# Mutations in a nanobody against a BON domain-containing protein

The target is a BON domain-containing protein from Planctomycetota.

Target sequence: MNSDALTEPSVEQLEALVQRRLRGPVRNLRLLVGDQGLILQGQSSTYYAKQLAQHTAMEITGLAILANEIEVR

Starting nanobody, numbered sequentially along the chain: DVQLVESGGGLVQAGGSLGLSCAASGTISGYNIMGWYRQAPGKQREMVATSLSSSIKNYADSAKGRFTISRDNAKNTVYLQMNSLKPEDTAVYYCNYRAIDLDDPPVNYWGQGTQVTVSS

Folding the sequences together gives this model.
Amino acid sequence: MNSDALTEPSVEQLEALVQRRLRGPVRNLRLLVGDQGLILQGQSSTYYAKQLAQHTAMEITGLAILANEIEVR
Amino acid sequence: DVQLVESGGGLVQAGGSLGLSCAASGTISGYNIMGWYRQAPGKQREMVATSLSSSIKNYADSAKGRFTISRDNAKNTVYLQMNSLKPEDTAVYYCNYRAIDLDDPPVNYWGQGTQVTVSS
């Protein structure tokens, strides 16, 4: 009876999951997924929010962070 | 709950190859990321390869060029082809199933591990 197949997330779904967990401390969050890990982009008002986004993305995806390009303004 | 069964481990000479497989069963729902981790005695478990999808894959520096992860979503299975094996690849290799849900934290399931031993 268990015929369900594995379902792959899209990059956009991963972005939405990360954004959902952050409850909006980072605006315009983008995840660029490459062969060496993730690059984060977006804007935040605090360094704490920038680092929280990085931890959240690592937690959800299990991938290394190649660069955190979120701009603190 | 998700059950993971690894197979394909064993003893191989340096320079050799092994193929690992991991079949997932049980309650499979939502989105999932699958991968391979390894742990050598006295060391922390480390990522070897992760497959977010059939086309999006990430490898540890130590695995790049030698290891290839692939997945067969219809068979609920992830594979790790390991070529050009070195003694430092000796470890217990664990399959990881990361269940991703919109409302809950990710849940990680682990297999029991399969031993890979590379002799010089």

All structures and binding outcomes described here are computed predictions, not measurements.

## S54->K

The CDR2 mutation S54->K leaves predicted affinity essentially unchanged, and serine stays. S54 hydrogen-bonds to target E8 through both its backbone and its side chain. Lysine keeps only the backbone bond and forms no salt bridge despite its complementary charge, which suggests that the serine hydroxyl is dispensable.

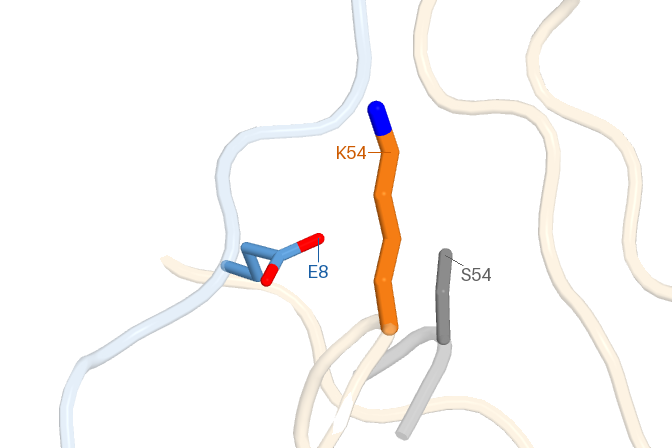
S54->K beside target E8, with the old side chain in gray, the new one in orange and the target in blue. Only one of the repeated predictions is pictured each time, with dashes for its possible hydrogen bonds; the text goes by what most predictions agree on, which may be fewer bonds.

## I33->V

With I33->V in CDR1, the nanobody is expected to be a weaker binder, so the baseline stands. Isoleucine rests against target T61, whereas valine cannot be placed reliably. Being one carbon shorter, it may fill the site less well, but the uncertain structure cannot confirm this.

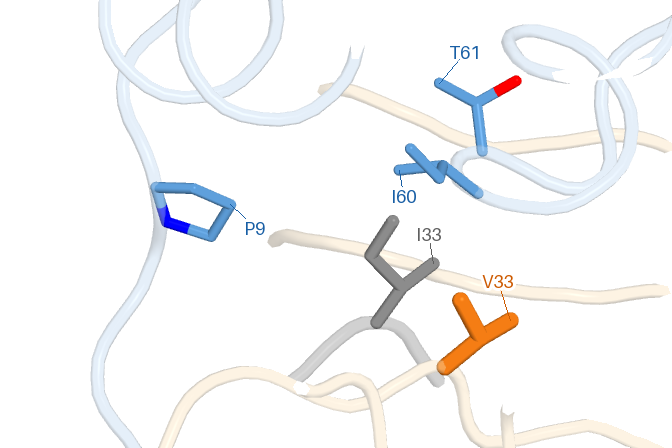
I33->V with target P9, I60 and T61.

## N58->K

The CDR2 variant N58->K comes out level with the baseline in the prediction and is not kept. Asparagine touches target L63. The longer lysine preserves that contact, reaches target V33 and hydrogen-bonds to the backbone of target G34. The cost of ordering a flexible side chain may offset these additions.

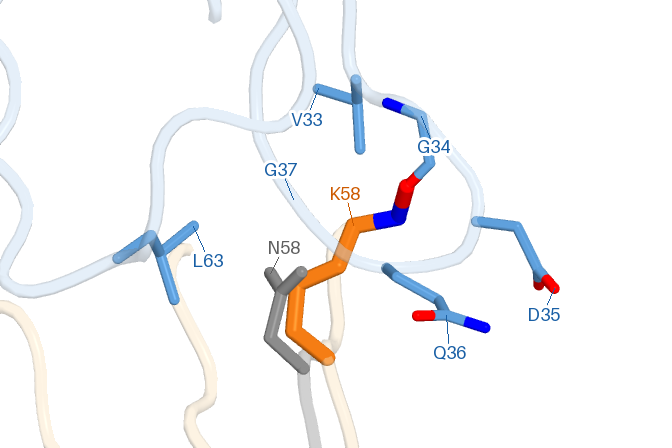
N58->K with the target's V33 to G37 segment and L63.

## I100->L

Predicted affinity is far higher after I100->L in CDR3, and this variant becomes the baseline. Isoleucine lies against the target's helical residues L17 and I60, and leucine touches both while also reaching target P9. Elsewhere, binder N32 gains a hydrogen bond to the backbone of target T7 and binder P106 meets target E59, while binder L102 leaves target L17.

The two side chains are equal in size and similarly hydrophobic, so shape is the likely cause. Leucine branches one carbon farther from the backbone, which may place its methyl groups better against this nonpolar patch.

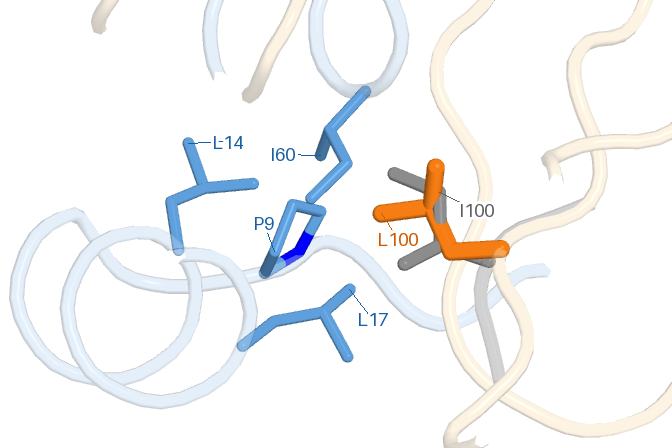
I100->L among target P9, L14, L17 and I60.

## S53->R

S53->R, in CDR2, comes out behind the new baseline in the prediction and is dropped. Serine sits against target E8. Arginine does too, and it adds contact with target P9, including a hydrogen bond to that residue's backbone. It forms no salt bridge with the glutamate, however, so the extra contact may not repay the cost of accommodating a bulky, charged group.

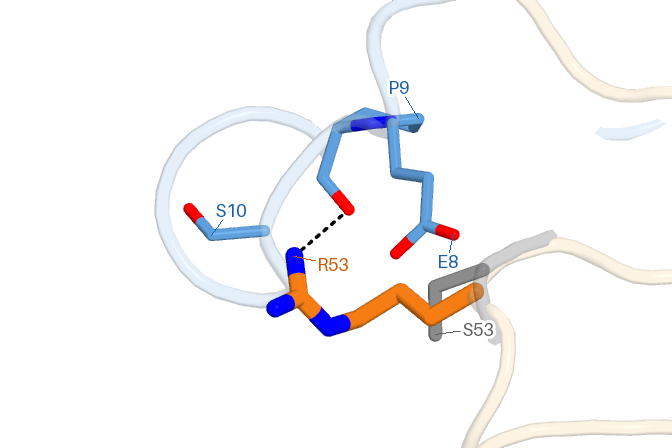
S53->R beside target E8, P9 and S10.

## I28->L

The CDR1 mutation I28->L makes no appreciable difference to predicted binding, and isoleucine is retained. Its packing against target L6 gives way to glancing contact along target S3 to L6. Binder N32 also loses target L6, and binder L100 loses target I60. Close packing at position 28 therefore seems not to be critical.

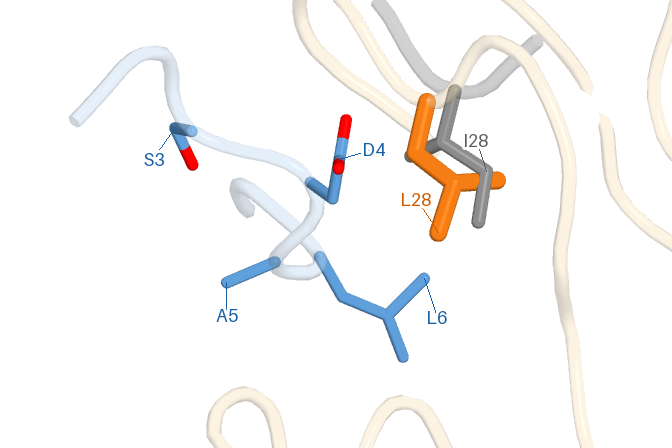
I28->L alongside target S3, D4, A5 and L6.

## D101->I

Carrying D101->I in CDR3, the nanobody is expected to be a stronger binder, and the mutation joins I100->L in the baseline. Both the aspartate and the isoleucine merely graze target L17, so their own contacts do not explain the gain. The changes are nearby, where binder D103 now packs against target R20 and binder P105 against target E59. Replacing the acidic residue may help indirectly, by altering how the loop settles on the target's helices.

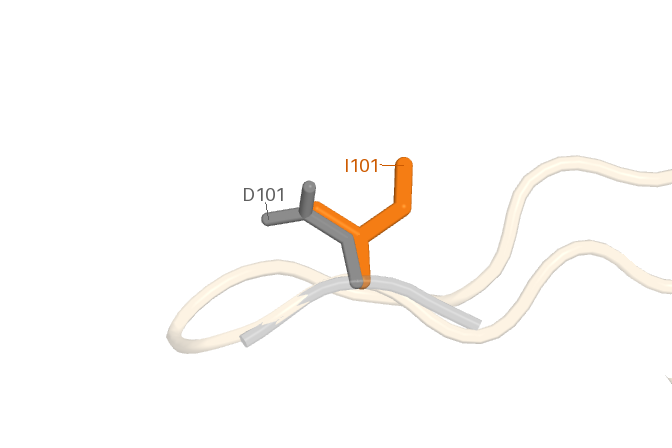
D101->I, with no target residue near enough to be drawn.

## I33->L

The modelled interface deteriorates sharply with I33->L in CDR1, and the variant is discarded. Isoleucine contacts target T61, but the position of leucine is uncertain, leaving no dependable contacts to compare. Since volume is conserved, the site probably depends on isoleucine's shape. Valine shares its branching next to the backbone yet also falls behind, so length appears to matter too.

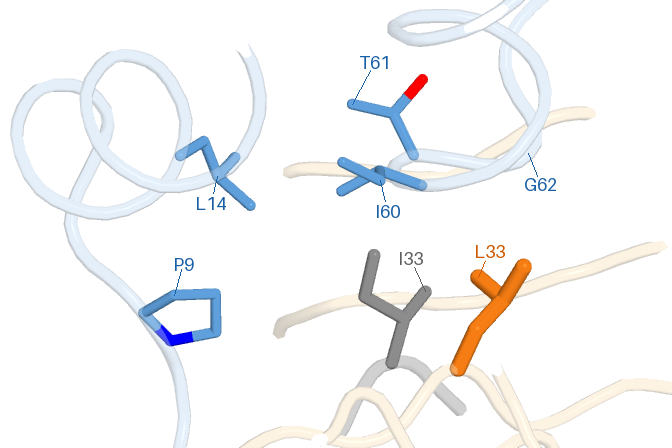
I33->L with target P9, L14, I60, T61 and G62.

## N58->V

N58->V in CDR2 comes out ahead in the prediction and is carried forward. In the baseline, asparagine touches target L63 and hydrogen-bonds to the backbone of target G34 and D35. Valine gives up those bonds and packs against target D35, Q36 and L63. Around it, binder Y59 forms a backbone-to-backbone hydrogen bond with target D35, binder D61 hydrogen-bonds to target Q36, and binder L52 reaches target L14.

Valine is compact and favors an extended backbone. It plausibly lets this stretch of the nanobody lie closely enough along the target loop for the main chains to pair.

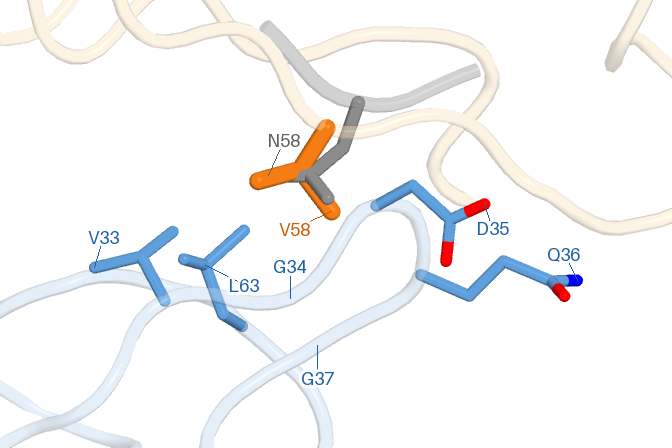
N58->V against target V33 to G37 and L63.

## S53->K

Predicted affinity is lower with S53->K in CDR2, so serine remains. Lysine contacts target E8, as serine does, without forming a salt bridge, and renewed contact between binder L100 and target I60 does not rescue the variant. Together with the arginine result, this suggests that position 53 disfavors long cationic side chains, even beside an acidic residue.

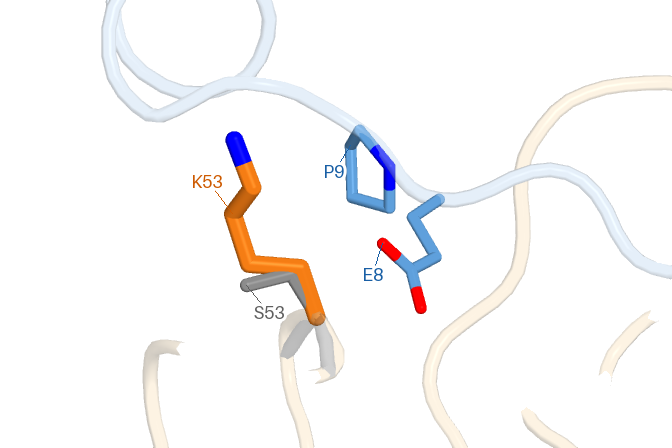
S53->K next to target E8 and P9.

## G30->E

The CDR1 variant G30->E is expected to bind more weakly and is set aside. Glycine and glutamate each only brush target T7, so the added carboxylate finds no partner. Binder M34 loses its contact with target L6, although binder L100 gains target I60. Glycine permits backbone angles that other residues resist, and replacing it may disturb the fit of CDR1.

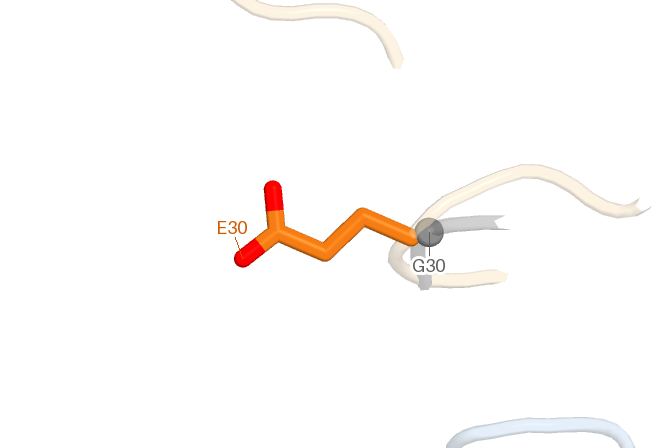
G30->E, with no target residue close enough to appear.

## G30->F

G30->F also comes out behind in the prediction, leaving the baseline unchanged. Unlike glycine, phenylalanine packs against target L6, but binder N32 and M34 both lose that leucine, and the salt bridge from binder R71 to target E8 disappears. New contacts from binder K64 to target D35 and from binder L100 to target I60 do not compensate. The ring seems to displace existing interactions, and the setbacks with two such different side chains point to a preference for glycine.

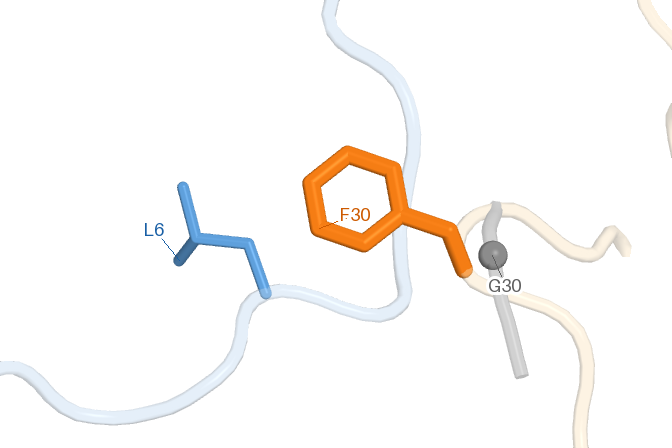
G30->F beside target L6.

## L100->W

With L100->W in CDR3, predicted affinity is far lower, and leucine is kept. In this baseline leucine touches target P9 and L17. Tryptophan adds target L14 and I60, while binder P106 loses target E59. Touching more of the patch evidently does not ensure a better fit: the rigid indole may be too large to sit there without straining the loop.

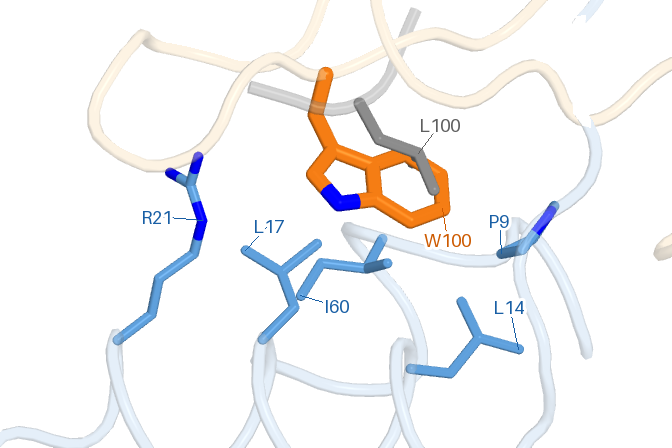
L100->W among target P9, L14, L17, R21 and I60.

## Y59->W

The modelled interface holds steady with Y59->W in CDR2, and the mutation is not adopted. Both residues make the same main-chain hydrogen bond to target D35. Tryptophan and binder K64 additionally pack against that aspartate, while binder N32 loses target L6. Position 59 probably contributes mainly through its backbone, which either aromatic residue supplies.

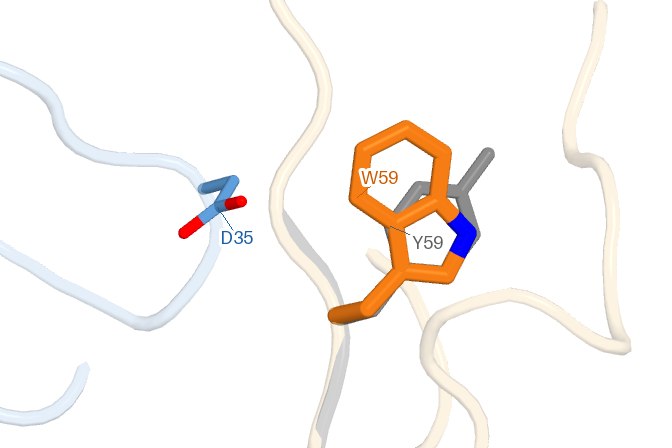
Y59->W beside target D35.

## V58->I

V58->I in CDR2 lowers predicted affinity, so valine stays. Isoleucine retains target Q36 and L63 but trades target D35 for V33 and G37, and the backbone bond between binder Y59 and target D35 is lost. That bond arrives with valine and disappears when a single carbon is added, supporting the inference that a compact nonpolar residue allows the chains to pair.

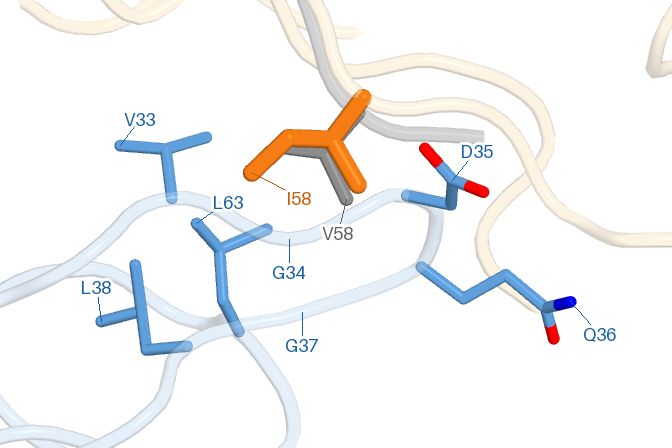
V58->I with target V33 to L38 and L63.

## I33->Y

The CDR1 variant I33->Y comes out far behind in the prediction and is rejected. Tyrosine keeps isoleucine's contact with target T61, reaches target P9 and hydrogen-bonds to the backbone of target I60 and T61. Binder R71, N76 and L100 gain packing with target E8, A5 and I60, respectively. However, binder Y31 loses target E8 and binder L52 loses target L14. The large ring may make its contacts at the expense of the surrounding fit, consistent with a site closely matched to isoleucine.

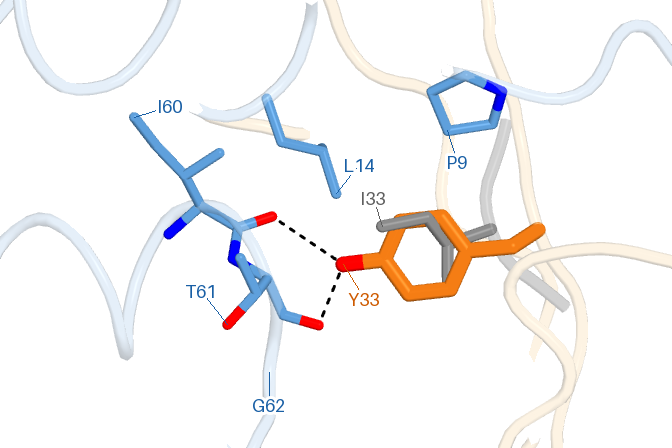
I33->Y among target P9, L14, I60, T61 and G62.

## N58->V/I100->L/D101->I

The best design overall carries N58->V/I100->L/D101->I. It is expected to be a far stronger binder than the starting nanobody, and its interface is modelled with confidence.

Final sequence: DVQLVESGGGLVQAGGSLGLSCAASGTISGYNIMGWYRQAPGKQREMVATSLSSSIKVYADSAKGRFTISRDNAKNTVYLQMNSLKPEDTAVYYCNYRALILDDPPVNYWGQGTQVTVSS

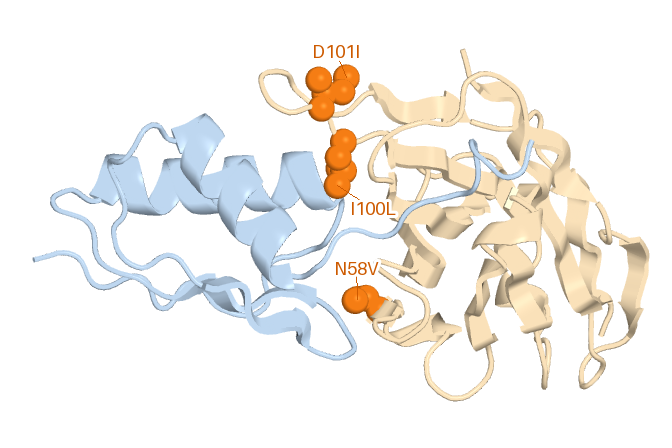
The final complex, with the target in pale blue, the nanobody in pale orange and the side chains of N58->V/I100->L/D101->I as orange spheres.

The predictions favor closely fitted aliphatic side chains at three binder positions: leucine at 100 against target P9 and L17, isoleucine at 33 against target T61, and valine at 58 against target D35, Q36 and L63. They also favor isoleucine over aspartate at 101, apparently through an indirect effect on CDR3.

A wider network surrounds these positions in the final model, though most of it is untested by mutation. Binder I28, N32, M34, N73, N76 and Y97 gather around target L6, while binder S54, R71 and N73 provide polar partners for target E8. The target's D35 and Q36 engage binder D61, K64 and the backbone of Y59, and binder D103 forms a salt bridge with target R20.

The modelled interface tolerates leucine at binder position 28, lysine at 54 and tryptophan at 59, without benefit. It disfavors long cationic residues at 53, glutamate or phenylalanine in place of G30, isoleucine at 58, tryptophan at 100 and every replacement tried for I33. Against this target, the predictions favor side chains of matching size and branching over larger ones that simply touch more of the surface.